# A nanobody against a bacterial DNA methyltransferase

A protein surface rich in glycine and alanine offers few side chains to grip, so a binder must reach exposed backbone with hydrogen bonds while covering the nonpolar groups nearby. This site on a bacterial methylated-DNA–protein-cysteine methyltransferase posed that problem across several helices and loops.

Target sequence: MTTMQHATPNRFDEEVYDIVRQIPAGRVAAYGEIARLAGEPHYARRVGRAMACAPAGVPCHRVVASGGRLVPGWGAQRGLLEAEGVAFRANGCVDMTRHRWTDELYAASER

Starting nanobody: QVKLEESGGGLVQAGGSLRLSCAASGSTSSIFFMGWFRQAPGKEREFVADIMWFSRITYYADSVKGRFTIYRDNYKNTVYLQMNSLKPEDTAVYYCNANDFGDDTVYWGQGTQVTVSS

Predicted starting complex, target first:
């Protein structure tokens, strides 16, 4: 099935950037959640790739792994999140109970 | 696989300048960012600076802002750390790192020593 040859590579990336721009300061979202919101639930790795190529102004630091794990080796990410009031657990992961943005979206959509 | 090789370390007097280089080789097409950490004896490794690979947006630790500049070469897989107004507190082994999203792996160089004498 190759009908998706019409999709341009940049449409998914632009949708990802639009979604990430909507994450409020002090909140985070996981790669897989962003992929789902962009209509491609299996494309979490491509969301990560899109973040590496993001234009200025996209708050990539607000994107984390599903358990709140930061991008390994990206030293600035923690400080950027702390400046926005994000709390961390002892293991270095974001306190997702307090800061996961998409829980609010999912809870609303289930009503 | 990505290999990272640092160079440019050495002994310098306080107030002086030094430029570190980090050359990346291997499968570099999936690199997210490259950056620098440092570790002084008896201390934890600490973040210094990083640069997003494609957008070239940079971030710095507060302790080095205004003194250090990270940048990349458009034609080489190399990132530089220009260190100005060096202080004895900057003495450390400086490590280059990169994250390769293709295999979700952090790569580290072997480090280069920077010693700032008063």
């Amino acid at each position: 099935m190759t009908t998706m040859q019409h999709a341009t590579p940049n449409r998914f990336d632009e949708e990802v950037y639009d979604i990430v721009r909507q994450i409020p300061a002090g909140r985070v979202a996981a790669y897989g959640e962003i992929a789902r919101l962009a209509g491609e639930p299996h494309y979490a790795r491509r969301v990560g790739r899109a973040m590496a190529c993001a234009p200025a102004g996209v708050p990539c630091h607000r994107v984390v792994a599903s358990g709140g794990r930061l991008v390994p080796g990206w030293g600035a990410q923690r400080g950027l999140l702390e400046a926005e009031g994000v709390a961390f657990r002892a293991n270095g992961c974001v306190d997702m109970t307090r800061h996961r943005w998409t829980d609010e979206l999912y809870a609303a959509s289930e009503r | 696989q990505v290999k990272l090789e640092e160079s440019g370390g050495g002994l310098v007097q306080a107030g002086g300048s030094l430029r570190l280089s980090c050359a990346a080789s291997g499968s570099t097409s999936s690199i997210f960012f490259m950056g620098w950490f440092r570790q002084a004896p008896g201390k934890e490794r600490e973040f210094v600076a990083d640069i997003m690979w494609f957008s070239r947006i940079t971030y710095y630790a507060d302790s080095v802002k205004g003194r250090f500049t990270i940048y990349r070469d458009n034609y080489k897989n190399t990132v530089y750390l220009q260190m100005n107004s060096l202080k004895p507190e900057d003495t450390a082994v400086y490590y280059c790192n990169a994250n390769d999203f293709g295999d979700d792996t952090v790569y580290w160089g072997q480090g280069t020593q920077v010693t700032v004498s008063s």

All structures and changes in binding described here were computed, not measured. Numbering runs sequentially along each chain, without an antibody scheme. Each variant carried substitutions in the nanobody and was compared with the reference, the best design up to then.

## Glycine in place of Asn97

The variant ranked far lower, with no reliable binding pose. Asn97 in CDR3 had hydrogen-bonded to the backbone of target Gly73, which glycine has no side chain to reach.

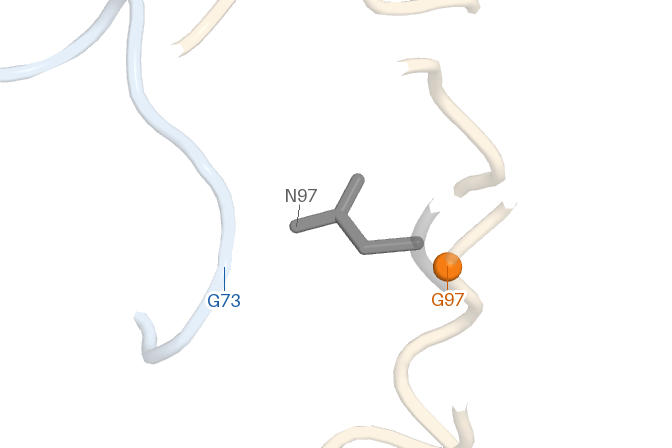
Glycine in place of Asn97 by target Gly73, with old side chains gray, new ones orange and target residues blue. These views use one predicted model apiece and draw its polar contacts as dashes; the description keeps to bonds found in a majority of the models.

## Tyrosine in place of Ser29, lysine in place of Val106

The modelled interface deteriorated sharply, leaving no credible pose. Ser29 in CDR1 had made no steady contact, whereas Val106 in CDR3 had rested on target Pro72 and Gly73. Lysine's charge may have suited that patch poorly, though it was not tested alone.

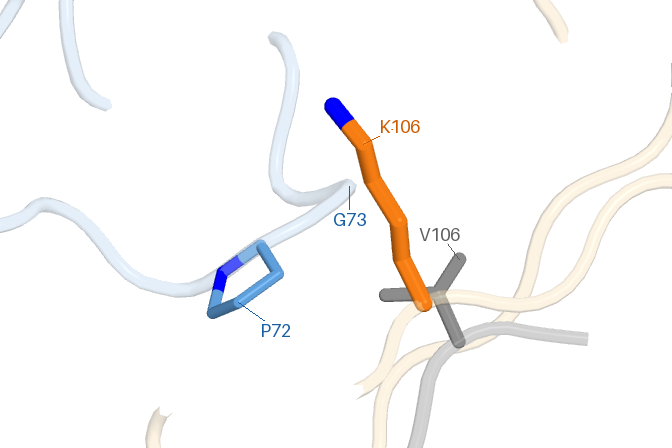
Lysine in place of Val106, with target Pro72 and Gly73.

## Aspartate in place of Phe33

This substitution was predicted to destabilize the complex severely. The CDR1 phenylalanine had covered target Gly73 and Trp74. No dependable pose remained, perhaps because burying a carboxylate there was costly.

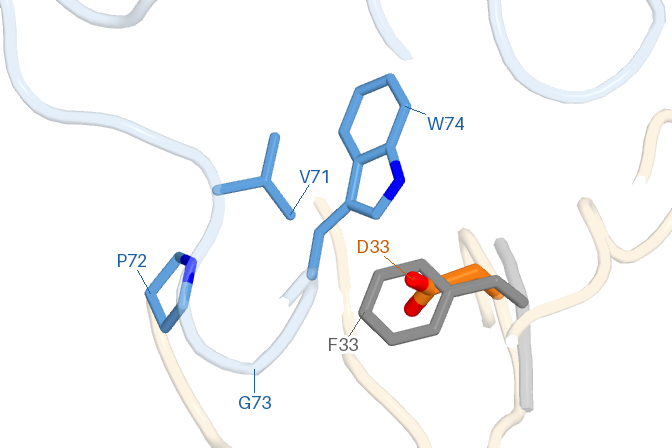
Aspartate in place of Phe33, with target Gly73 and Trp74.

## Proline in place of Phe33

Proline ranked far lower too, and its placement was uncertain. It removed the same packing on target Gly73 and Trp74, and its backbone constraint may have distorted CDR1.

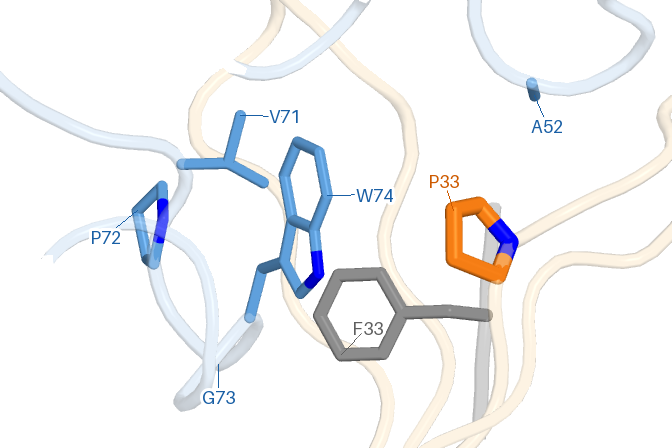
Proline in place of Phe33, with target Val71 through Trp74.

## Serine in place of Asp100, valine in place of Asp103

The modelled interface improved, and this variant became the reference. Neither CDR3 position touched the target steadily before or after, so the contacts did not explain the gain.

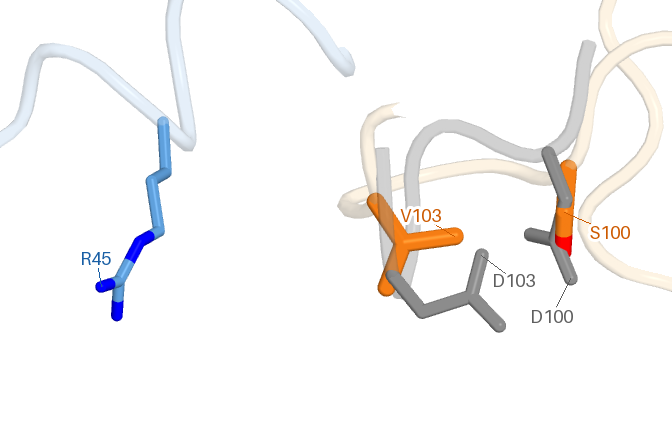
Serine in place of Asp100 and valine in place of Asp103, with target Arg45.

## Leucine in place of Phe32, glutamate in place of Asp104

This pair ranked lower. Phe32 in CDR1 had packed against target Ala52 and Val71, but leucine only grazed Ala52. In CDR3, Asp104 had lain against target Pro72, while glutamate formed a salt bridge with target Arg69. That ion pair did not ensure a better design.

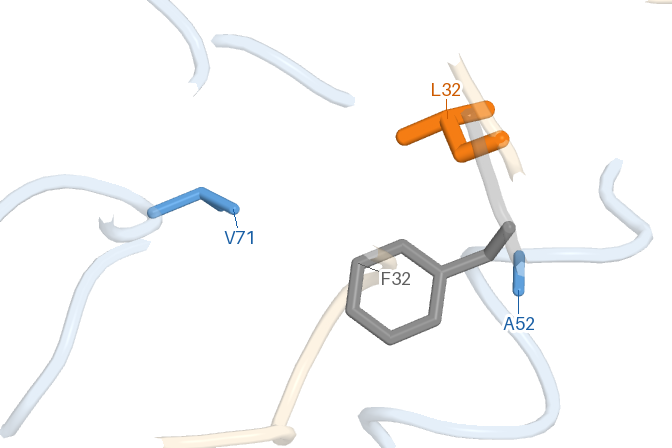
Leucine in place of Phe32, with target Ala52 and Val71.

## Serine in place of Asn97, glutamate in place of Asp104, leucine in place of Val106

A large destabilization was predicted, with no trustworthy pose. All three original CDR3 residues had met the target's Pro72–Gly73 segment. Reshaping them together may have spoiled the fit, but none could be singled out.

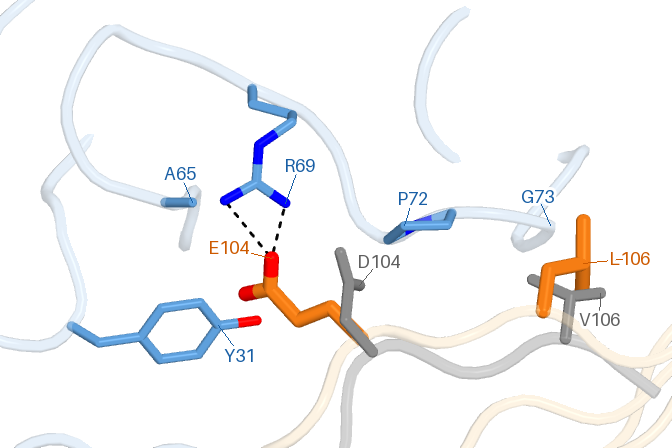
Leucine in place of Val106 and glutamate in place of Asp104, with target Arg69, Pro72 and Gly73.

## Leucine in place of Ser29, leucine in place of Phe33, tryptophan in place of Asp50

The variant ranked far lower and could not be placed reliably. Asp50 in CDR2 had hydrogen-bonded to target Trp74 and the backbone of Gly75 and Ala76. A bulky indole cannot accept those bonds, a plausible cause, although Phe33's ring was also removed.

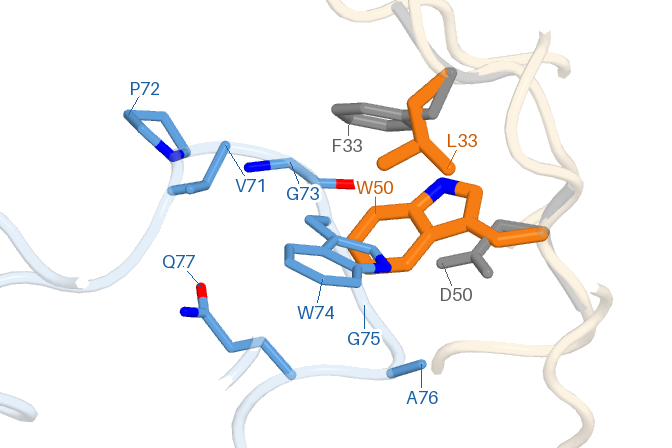
Tryptophan in place of Asp50 and leucine in place of Phe33, overlaid on the reference pose by target Gly73 through Ala76.

## Tyrosine in place of Phe54, arginine in place of Tyr59, asparagine in place of Asp104

The modelled interface deteriorated greatly, and no convincing pose emerged. In CDR2, Phe54 had touched target Cys53, and Tyr59 had covered target Trp74, Ala76 and Leu80. Arginine's charge on that nonpolar patch was one suspect, and the loss of Asp104's charge another.

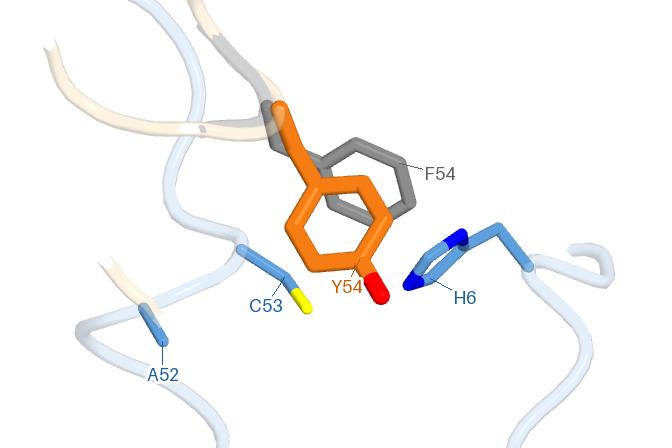
Tyrosine in place of Phe54, overlaid on the reference pose by target His6, Ala52 and Cys53.

## Alanine in place of Phe32

Alanine was predicted to stabilize the complex and was carried forward. It kept the contact with target Ala52, while the nanobody's Phe33 took over packing on target Val71. A small side chain may have let its neighbor settle closer.

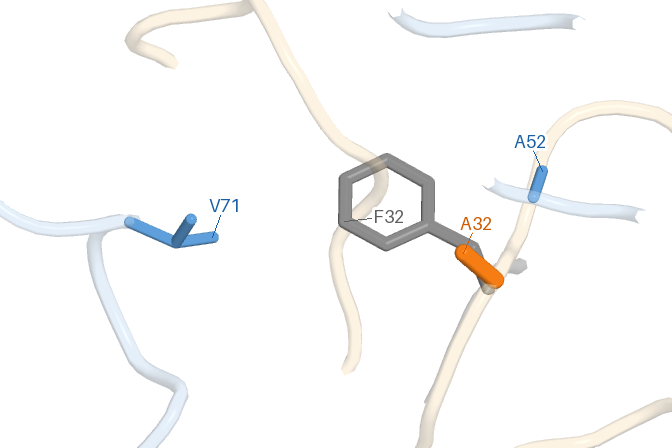
Alanine in place of Phe32, with target Ala52 and Val71.

## Glutamine in place of Phe33, methionine in place of Phe54

The variant ranked lower. Glutamine retained target Trp74 but lost Val71 and Gly73, and methionine retained target Cys53 but lost Met4 and His6. The nanobody's Tyr59 also left Trp74. Reduced packing probably outweighed the new contacts that its Asn99 made with target Val71 and Gly73.

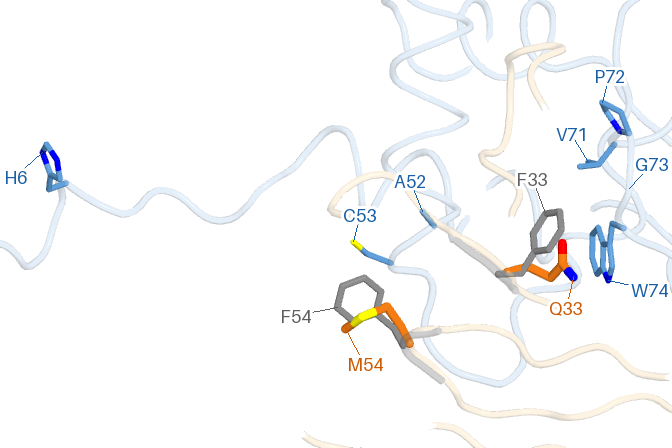
Methionine in place of Phe54 and glutamine in place of Phe33, with target His6, Cys53 and Trp74.

## Valine in place of Trp53

The ranking was essentially unchanged, so the reference stood. This CDR2 tryptophan had touched target Met4, whereas valine made no steady contact, suggesting that the interaction contributed little.

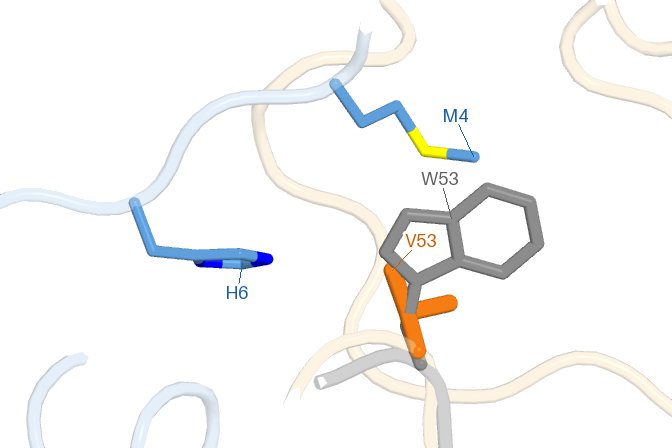
Valine in place of Trp53, with target Met4 and His6.

## Histidine in place of Tyr59, alanine in place of Gly102

The modelled interface held about level, and the pair was not kept. Histidine still reached target Ala76 and Leu80 but missed Trp74. In CDR3, the backbone hydrogen bond to target Tyr31 passed from position 102 to Phe101, Val103 gained packing, and Asp104 lost the salt bridge it then had with target Arg69. These shifts may have cancelled.

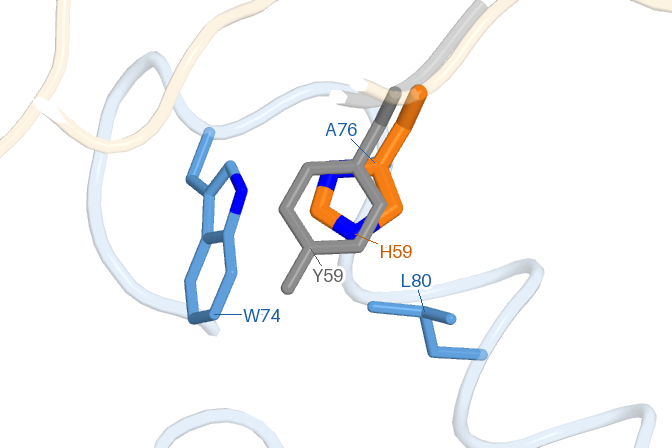
Histidine in place of Tyr59, with target Trp74, Ala76 and Leu80.

## Threonine in place of Phe33, tryptophan in place of Tyr59, serine in place of Asn97

This combination ranked higher and became the reference. Tryptophan covered target Trp74, Ala76 and Leu80, as tyrosine had, and serine preserved the hydrogen bond to target Gly73. Threonine touched only Trp74, but the nanobody's Asn99 picked up Val71 and moved its backbone-directed bond from target Pro72 to Gly73. Position 33 evidently did not require a ring in this setting, though no single substitution could be credited.

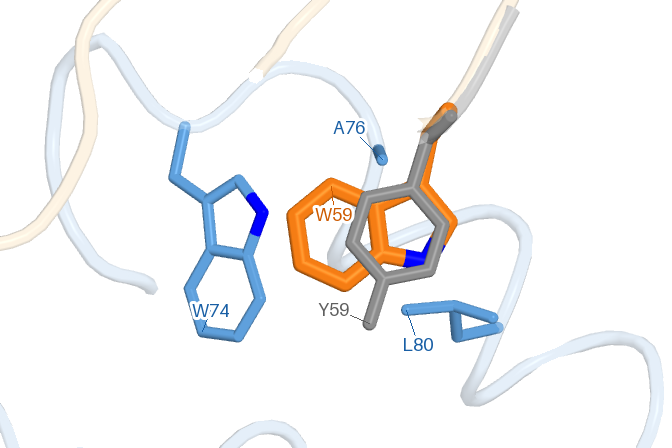
Tryptophan in place of Tyr59, with target Trp74, Ala76 and Leu80.

## Valine in place of Met34, tyrosine in place of Phe54

Stabilization was predicted, and both substitutions were kept. Position 34 in CDR1 stayed out of contact, while tyrosine added target His6 to the packing on Cys53. The nanobody's Asn99 returned to the backbone of target Pro72. Tyr54 had appeared earlier in a much poorer variant, so its value could not be judged from that combination alone.

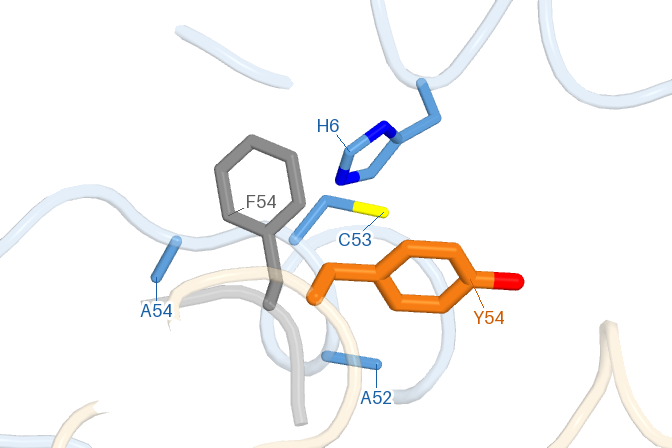
Tyrosine in place of Phe54, with target His6 and Cys53.

## Arginine in place of Ile31, isoleucine in place of Gly102

The variant ranked far lower. Arginine lost a faint CDR1 contact with target Ala52. Gly102 had skimmed target Tyr31, Arg45 and Gly48, whereas isoleucine met Arg49. Its bulk may have displaced CDR3, since Asn99 lost its bond to target Pro72 and Val103 left target Arg45.

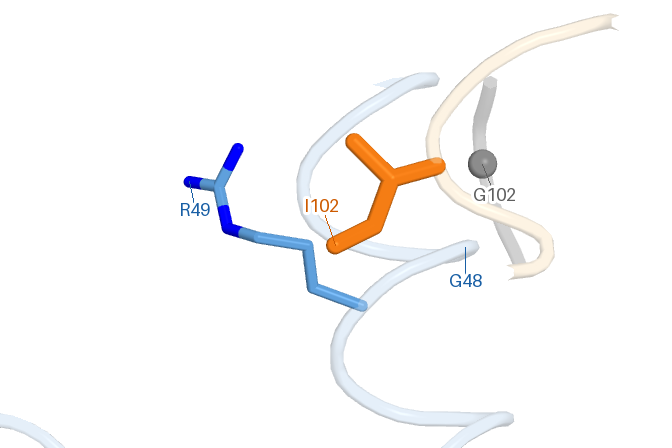
Isoleucine in place of Gly102 by target Gly48 and Arg49, with the old nanobody overlaid on the new pose.

## Proline in place of Ala32, tyrosine in place of Phe101

The modelled interface deteriorated badly, leaving the pose unresolved. Phe101 in CDR3 had nestled among target Tyr31, Gly48, Met51, Ala52, Val71 and Trp74. A hydroxyl may not have fitted this largely nonpolar pocket, or proline may have strained CDR1.

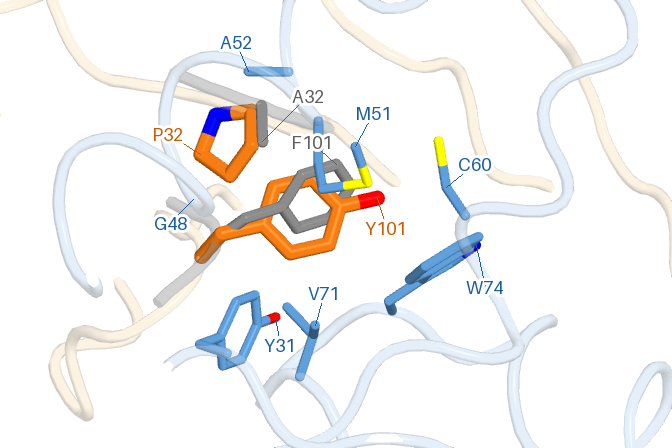
Tyrosine in place of Phe101 and proline in place of Ala32, with target Tyr31, Met51, Ala52 and Trp74.

## Glutamate in place of Asp50, phenylalanine in place of Tyr54, glycine in place of Ser100

These substitutions were predicted to destabilize the complex strongly, and no firm pose was found. Phenylalanine had been tolerated before, and Ser100 had only brushed target Val71. Glutamate possibly overshot the backbone of target Gly75 and Ala76, though glycine could also have loosened CDR3.

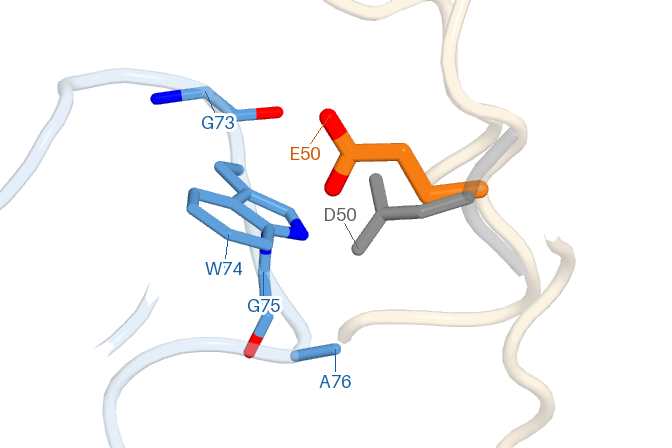
Glutamate in place of Asp50, overlaid on the reference pose by target Trp74, Gly75 and Ala76.

## Lysine in place of Met52, isoleucine in place of Tyr54, tyrosine in place of Trp59

This variant ranked far lower. In CDR2, lysine lay against target Trp74, whereas methionine had met Ala52. Isoleucine lost target His6 and Cys53, and tyrosine lost target Trp74. Thinner packing and a charge beside the indole may both have contributed.

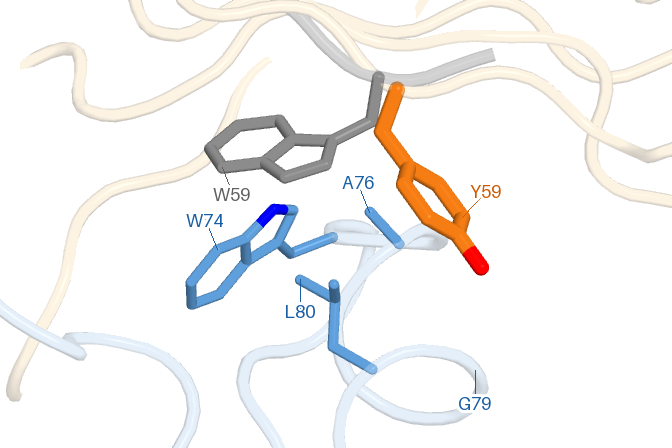
Tyrosine in place of Trp59, with target Trp74, Ala76 and Leu80.

## The final design

The best design carried Ala32, Thr33, Val34, Tyr54, Trp59, Ser97, Ser100 and Val103. It ranked far higher than the start, with a confidently predicted interface.

Final nanobody: QVKLEESGGGLVQAGGSLRLSCAASGSTSSIATVGWFRQAPGKEREFVADIMWYSRITWYADSVKGRFTIYRDNYKNTVYLQMNSLKPEDTAVYYCSANSFGVDTVYWGQGTQVTVSS

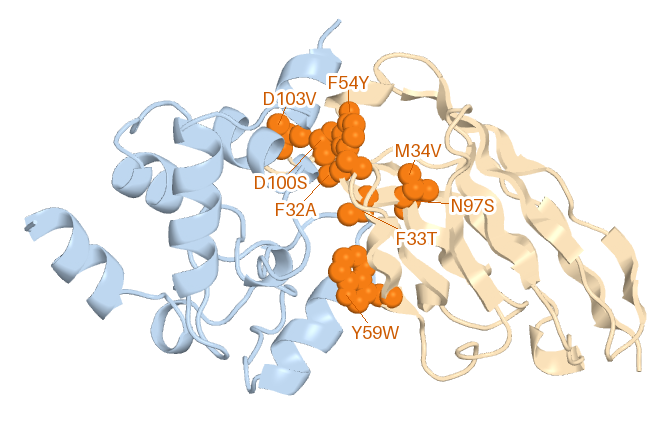
The final complex, with the target pale blue, the nanobody pale orange and changed side chains as orange spheres.

## What this target wants from a binder

The predictions favored short polar side chains facing the target's exposed backbone: Asp50 at Gly75 and Ala76, serine or asparagine at position 97 for Gly73, and Asn99 at Pro72. Around them, the nanobody's Phe101 filled the nonpolar pocket, Trp59 covered target Trp74, Ala76 and Leu80, and Tyr54 met target His6 and Cys53. Framework Phe37 and Phe47 lay over target Gly75, Val106 met target Pro72, and Asp104 paired with target Arg69. Alanine suited position 32, and threonine was accommodated at 33.

The clearest things to avoid were aspartate or proline at nanobody position 33 and glycine at 97. On the weaker evidence of combined substitutions, the predictions also disfavored lengthening Asp50, adding bulk at 102, altering Phe101, and placing positive charges at 52, 59 or 106.